The target is a DUF3717 domain-containing protein from Pseudomonas.

Target sequence: MTATVTVSIISRADLQDALVRCCDQHPASGNGHCLHPDAALMADLFGLMLHFRKDSTATADINPAIIAAFERWNKAE

Starting nanobody, numbered sequentially along its chain: QLQLVESGGGLVQAGGSMRLSCAASRNIALYIMGWHRQAPGKQRELVAKIIGGLPYYADSVKGRFTISRDNTKNTVYLQMNSLKVEDTAVYYCAAHHIITGEDYWGQGTQVTVSS

Backbone model:
Amino acid sequence: MTATVTVSIISRADLQDALVRCCDQHPASGNGHCLHPDAALMADLFGLMLHFRKDSTATADINPAIIAAFERWNKAE
Amino acid sequence: QLQLVESGGGLVQAGGSMRLSCAASRNIALYIMGWHRQAPGKQRELVAKIIGGLPYYADSVKGRFTISRDNTKNTVYLQMNSLKVEDTAVYYCAAHHIITGEDYWGQGTQVTVSS
């Protein structure tokens, strides 16, 4: 897992882009009744970064499931 | 277009407990959910909010109130224990969309604590 070996910091901007990509590919059905599980995981971290006004966060203490969800949707291109 | 409906308010004696509920019309996972209150003659103040699964509380309610969310029911709860007369207020459910920044408010529910 090259991203998990090299990813030590997640920027709020990259997380937002990944979250939006996930939501665009998997729109919530029935006017928002079901959200893709990866989007729910990323939303938890994104909400915390908004609350603490952080532009980036270290990955060391972040739930690995959230990091994996971010890496699935983080497109370097 | 998110609708929030509070319930569970009423009259309770000091030292008592009450549980408020807030039903949302949409999935709430992309929202920071919270409870605010406004006592007569005072500004509306944050009581608690929950970010994903992490709760945050005003100092005046720490240890007495518990916020929780059930995403499968699109519902947020506020368990209020050891109620004091100063907790008397209209309690409002609030939702903040983490991507768009839009805010939504419920109609409010009255909580009255008598001594």

All structures and outcomes here are computed predictions, and none is a laboratory measurement.

## Candidate 1: positions 29, 32 and 99

With alanine 29 to tyrosine, isoleucine 32 to leucine and isoleucine 99 to valine in place, the binder is predicted to underperform the starting design, which serves as the first reference. In the reference's CDR1 loop, Ala29 grazes target Leu35, Ala40 and Ala43, and Ile32 grazes target Gly47. Ile99, in CDR3, rests against target Leu19. The mutant cannot be placed reliably on the target, and the loss cannot be assigned to any one mutation. The reference stays.

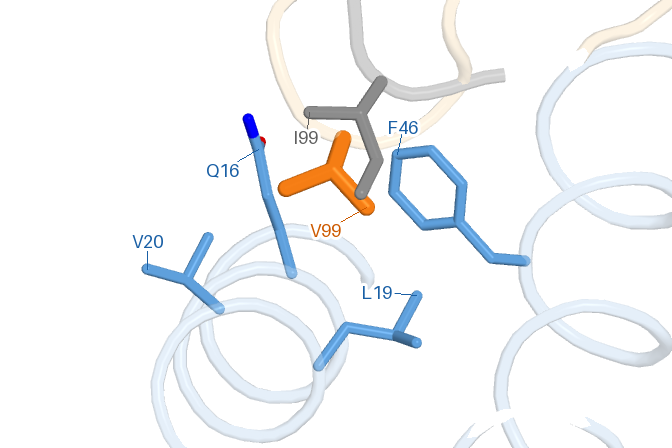
Isoleucine 99 to valine, with the old side chain in gray, the new one in orange and target Gln16, Leu19, Val20 and Phe46 in blue. These views use one predicted model apiece and draw its polar contacts as dashes; the discussion ignores those that don't recur across predictions.

## Candidate 2: position 32

Isoleucine 32 to serine is a predicted loss for binding and is dropped. Binder Ile32 only brushes target Gly47, yet the serine version has no dependable docked position. So light a contact does not explain the result, though the hydrophobic side chain may help support the binder's own loops.

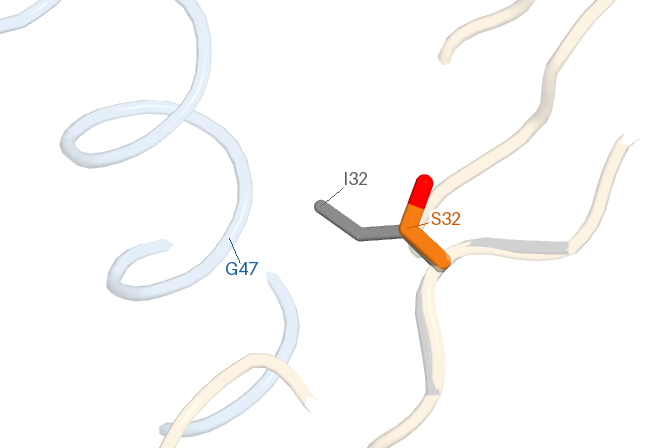
Isoleucine 32 to serine beside target Gly47, overlaid on the reference pose.

## Candidate 3: position 27

If asparagine 27 to phenylalanine goes ahead, the reference is expected to remain the better binder, so the asparagine stays. This CDR1 residue makes a backbone-to-backbone hydrogen bond with target Gly32 and lies against target His33, hydrogen-bonding to its backbone too. The mutant's placement is uncertain. A compact polar residue probably suits this target loop better than a bulky ring.

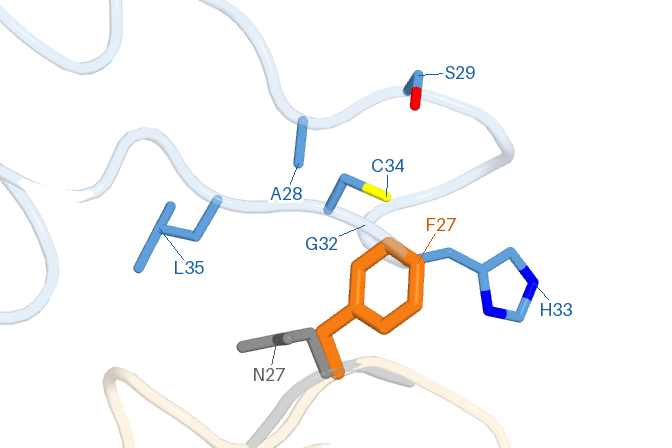
Asparagine 27 to phenylalanine near target Gly32, His33, Cys34 and Leu35, overlaid on the reference pose.

## Candidate 4: position 99

The isoleucine 99 to valine mutant looks like a step backward in the prediction and is set aside. Binder Ile99 leans on target Leu19, while the valine version finds no convincing fit. Valine is one carbon shorter and may reach that helix less well. This mutation could account for the loss in candidate 1, although that does not clear the other two.

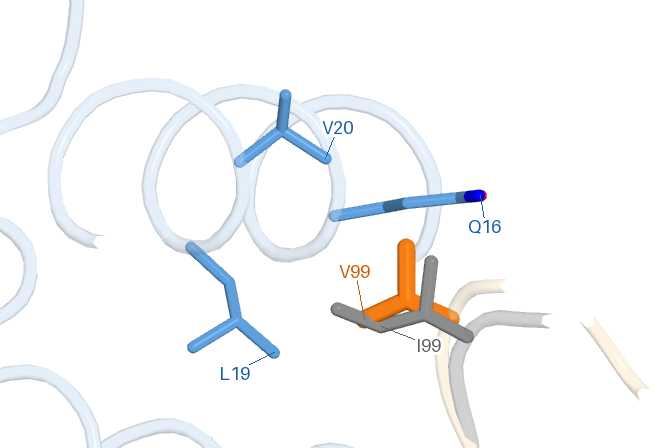
Isoleucine 99 to valine near target Gln16, Leu19 and Val20.

## Candidate 5: position 56

With tyrosine 56 to phenylalanine in place, the binder is predicted to outbind the reference by a wide margin, and it becomes the new reference. Either ring at this CDR2 position sits against target His51 and Phe52, so the contacts alone do not explain the gain. The only chemical difference is the hydroxyl, which may be costly to bury here without a good hydrogen-bonding partner.

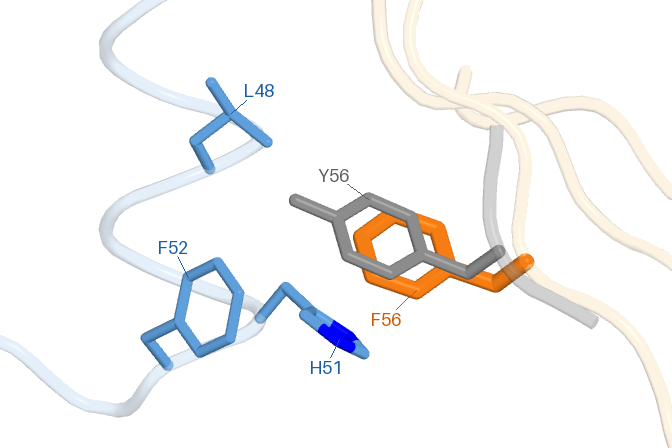
Tyrosine 56 to phenylalanine beside target Leu48, His51 and Phe52.

## Candidate 6: positions 30, 49 and 51

Leucine 30 to phenylalanine, lysine 49 to glutamine and isoleucine 51 to tryptophan are together a large predicted loss for binding, and none is kept. In the reference, binder Leu30 meets target Leu19 and Leu35, Lys49 hydrogen-bonds to target His51, and Ile51 covers target Gly47, Leu48 and His51. The mutant has no reliable binding arrangement. The larger rings may crowd the target helices, or glutamine may replace lysine poorly, but these effects cannot be separated.

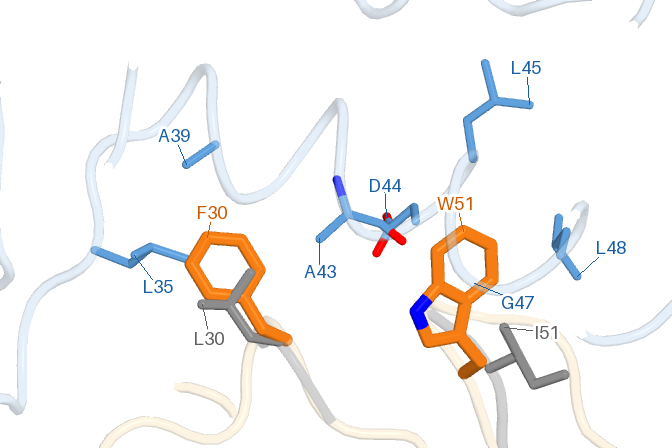
Isoleucine 51 to tryptophan and leucine 30 to phenylalanine near target Leu35, Ala43, Gly47 and Leu48, overlaid on the reference pose.

## Candidate 7: position 26

If arginine 26 to aspartate goes ahead, predicted binding falls below that of the reference, which is retained. In this background, both residues only skim target Asn31 and Gly32. The change shows next door, where binder Asn27 loses its backbone hydrogen bond with target Gly32 and its packing against His33. The shorter, oppositely charged side chain may alter how CDR1 sits.

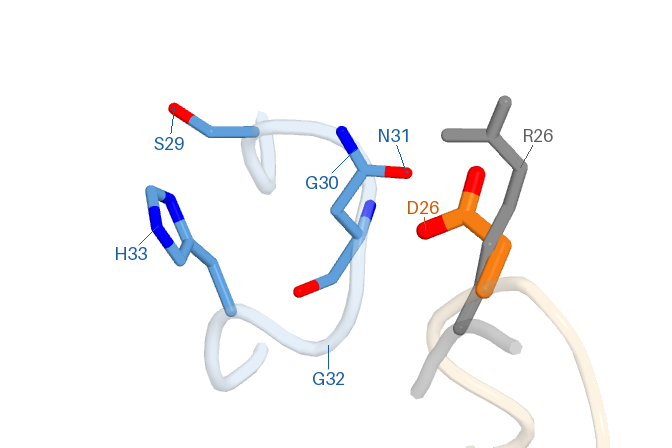
Arginine 26 to aspartate near target Asn31, Gly32 and His33.

## Candidate 8: position 54

Frankly, the leucine 54 to glycine mutant looks like a long step backward for predicted binding, and it is dropped. Binder Leu54, in CDR2, presses against target Leu48, whereas glycine holds no lasting contact. Binder Asn27 also loses its hydrogen bonds and packing at target Gly32 and His33. This suggests that the hydrophobic contact helps orient the whole nanobody, though glycine's flexibility could also contribute.

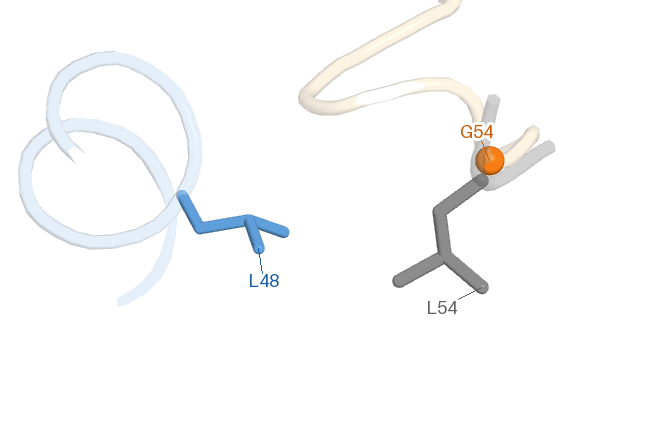
Leucine 54 to glycine beside target Leu48.

## Candidate 9: positions 51, 98 and 102

With isoleucine 51 to leucine, isoleucine 98 to leucine and glutamate 102 to aspartate in place, the binder is predicted to fall far short of the reference, which stays. Binder Ile51 lies over target Gly47, Leu48 and His51, and Ile98 over target Ala43, Phe46 and Leu50, while Glu102 has no stable target partner. Although each mutation is conservative, the combination cannot be docked with confidence. Side-chain branching may matter against this helix, but no mutation is isolated.

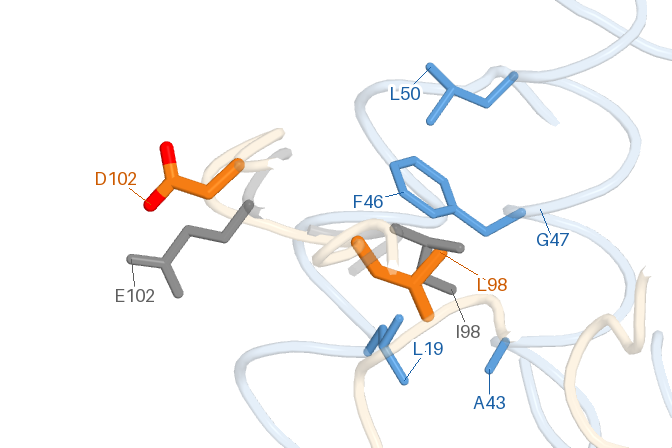
Isoleucine 98 to leucine and glutamate 102 to aspartate, with target Ala43, Phe46 and Leu50.

## Candidate 10: position 54

Leucine 54 to isoleucine is a predicted gain for binding and joins Phe56 in the new reference. The contact with target Leu48 persists, and binder Ala29 now settles against target Ala40. Isoleucine keeps the hydrophobic bulk that glycine lacks but branches closer to the backbone than leucine, which may seat the loops more snugly on the helix.

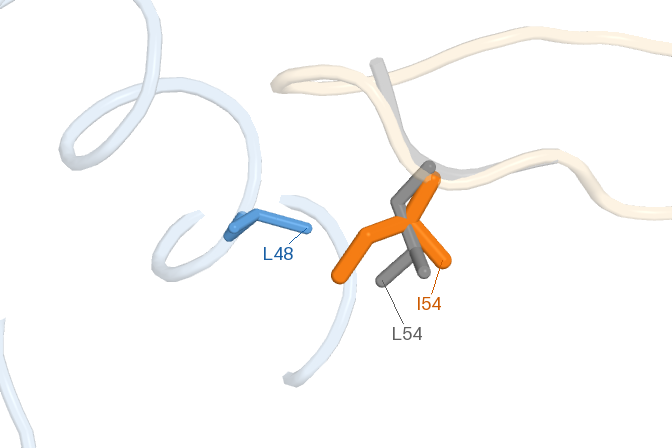
Leucine 54 to isoleucine beside target Leu48.

## Candidate 11: position 98

If isoleucine 98 to valine goes ahead, the reference is expected to be the better binder, so isoleucine is kept. In the current reference, this CDR3 residue touches target Ala43 and Phe46. Valine retains only Phe46, suggesting that isoleucine's extra carbon helps span neighboring turns of the helix.

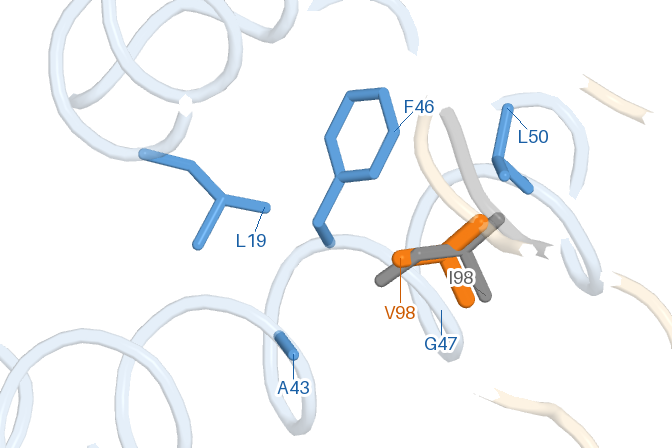
Isoleucine 98 to valine near target Ala43, Phe46 and Leu50.

## Candidate 12: position 52

The glycine 52 to tyrosine mutant looks like a major setback in the prediction and is not kept. Binder Gly52, in CDR2, makes glancing contact with target Asp44 and Leu48, and the tyrosine version has no trustworthy placement. There may be too little room for a ring, or the loop may need a backbone shape that favors glycine.

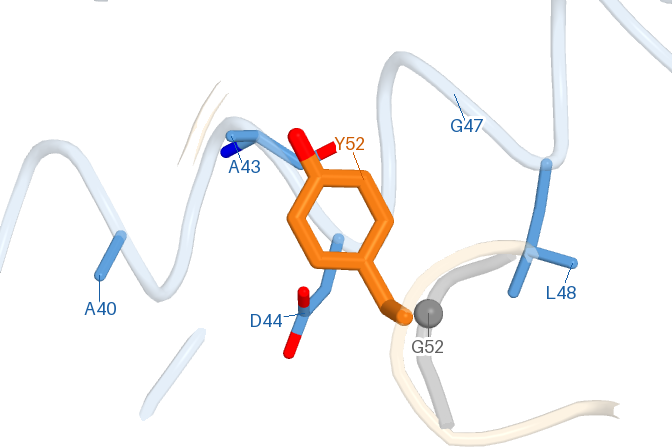
Glycine 52 to tyrosine near target Ala43, Asp44, Gly47 and Leu48, overlaid on the reference pose.

## Candidate 13: positions 29, 32 and 52

With alanine 29 to phenylalanine, isoleucine 32 to serine and glycine 52 to asparagine in place, the binder is predicted to trail far behind the reference, which stands. Binder Ala29 fits against target Ala40, while Ile32 brushes target Gly47 and Gly52 brushes target Asp44 and Leu48. No clear binding mode emerges for the mutant. Ser32 is unfavorable alone in candidate 2, and enlarging two small residues near the helix may add crowding, but their shares are unknown.

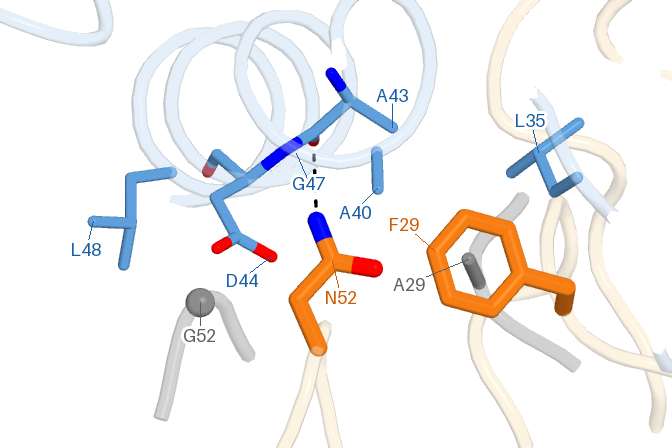
Alanine 29 to phenylalanine and glycine 52 to asparagine near target Leu35, Ala40, Asp44 and Leu48.

## Candidate 14: position 99

Isoleucine 99 to phenylalanine is a large predicted loss for binding and is discarded. The ring keeps isoleucine's contacts with target Leu19 and Val20 and adds Gln16 and Phe46. Binder Asn74 and the backbone of binder Ser25 also gain hydrogen bonds to target His33. These contacts do not explain the loss, and they show that touching more of the target need not improve a design.

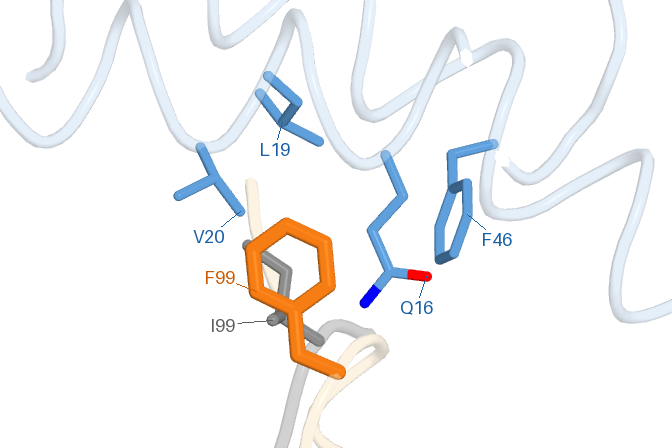
Isoleucine 99 to phenylalanine among target Gln16, Leu19, Val20 and Phe46.

## Candidate 15: position 52

If glycine 52 to lysine goes ahead, the reference is expected to be much the better binder, so glycine stays. Binder Gly52 sits at the edge of contact with target Asp44 and Leu48. Lysine could in principle pair with the aspartate, yet the mutant has no well-defined position on the target. Since tyrosine fares similarly, limited space or backbone geometry is a likelier cause than charge.

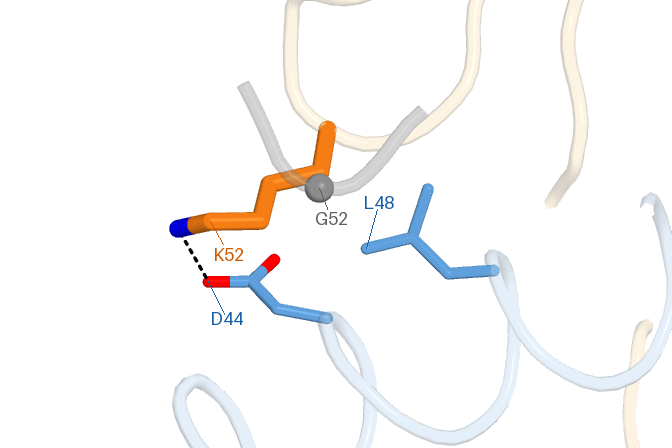
Glycine 52 to lysine near target Asp44 and Leu48.

## Candidate 16: positions 30, 54 and 56

The mutant combining leucine 30 to phenylalanine, isoleucine 54 to leucine and phenylalanine 56 to tyrosine looks like a big step backward for predicted binding, and the reference holds. Binder Leu30 contacts target Leu19 and Leu35, Ile54 meets target Leu48, and Phe56 meets target His51 and Phe52. The mutant's own contacts are too uncertain to read. Because it reverses two favorable mutations, the loss cannot be pinned on Phe30.

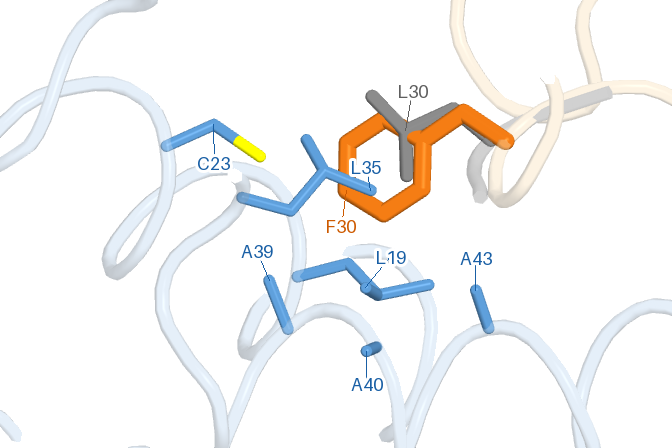
Leucine 30 to phenylalanine near target Leu19, Cys23 and Leu35.

## Candidate 17: positions 51, 99 and 102

With isoleucine 51 to valine, isoleucine 99 to leucine and glutamate 102 to arginine in place, the binder is predicted to outbind the reference, and all three are carried forward. Binder Val51 preserves the contacts with target Gly47, Leu48 and His51. Leu99 keeps target Leu19 and Val20 and also reaches Phe46, while neither residue at binder position 102 engages the target steadily. Leucine may fill the hydrophobic patch without phenylalanine's bulk, but no mutation can be credited alone.

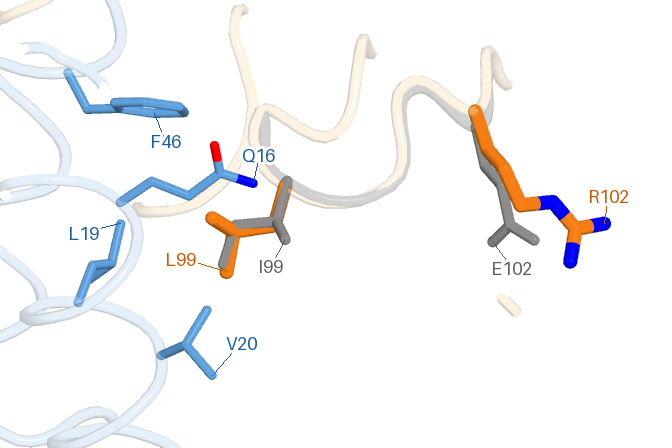
Isoleucine 99 to leucine and glutamate 102 to arginine, with target Gln16, Leu19, Val20 and Phe46.

## The resulting design

Candidate 17 is the best of the series and is predicted to bind far better than the start, from which it differs by Val51, Ile54, Phe56, Leu99 and Arg102.

Final sequence: QLQLVESGGGLVQAGGSMRLSCAASRNIALYIMGWHRQAPGKQRELVAKIVGGIPFYADSVKGRFTISRDNTKNTVYLQMNSLKVEDTAVYYCAAHHILTGRDYWGQGTQVTVSS

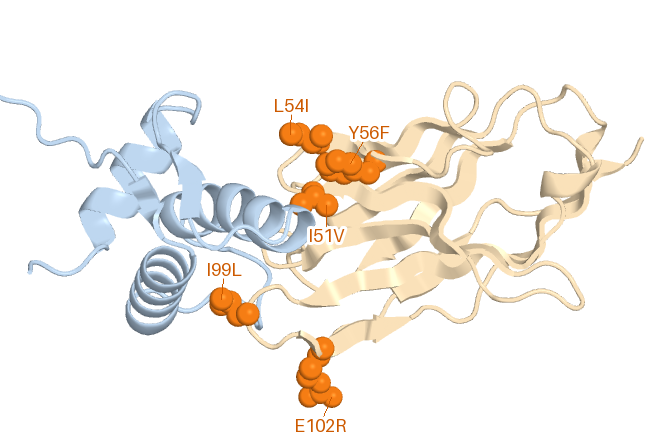
The final complex, with the target in pale blue, the binder in pale orange and the side chains that differ from the start as orange spheres.

## What the target wants from a binder

The predictions favor closely fitted hydrophobic side chains against the target's helices. The clearest evidence is in CDR2, where phenylalanine beats tyrosine at position 56, facing target His51 and Phe52, and isoleucine beats leucine at 54, facing target Leu48. In CDR3, isoleucine is preferred to valine at 98, beside target Ala43 and Phe46. Position 99 suits a medium aliphatic residue against target Leu19 and Val20. Binder Leu99, Val51 and Arg102 are supported only as a set.

Around this core, the favored design keeps Asn27 bonded to the backbone of target Gly32 and His33, Ala29 against target Ala40, and Leu30 against target Leu19, Cys23 and Leu35. Binder Lys49 hydrogen-bonds to target His51, and framework Arg69 forms a salt bridge with target Asp44, though neither is tested alone. Binder Arg26, Ile32 and Gly52 are worth keeping despite their modest contacts.

The predictions disfavor tyrosine or lysine at binder position 52, phenylalanine at 27 or 99, aspartate at 26, and shortened side chains at 32, 54, 98 or 99. Aromatic residues at 29, 30 and 51 also call for caution, although they appear only in combination with other mutations.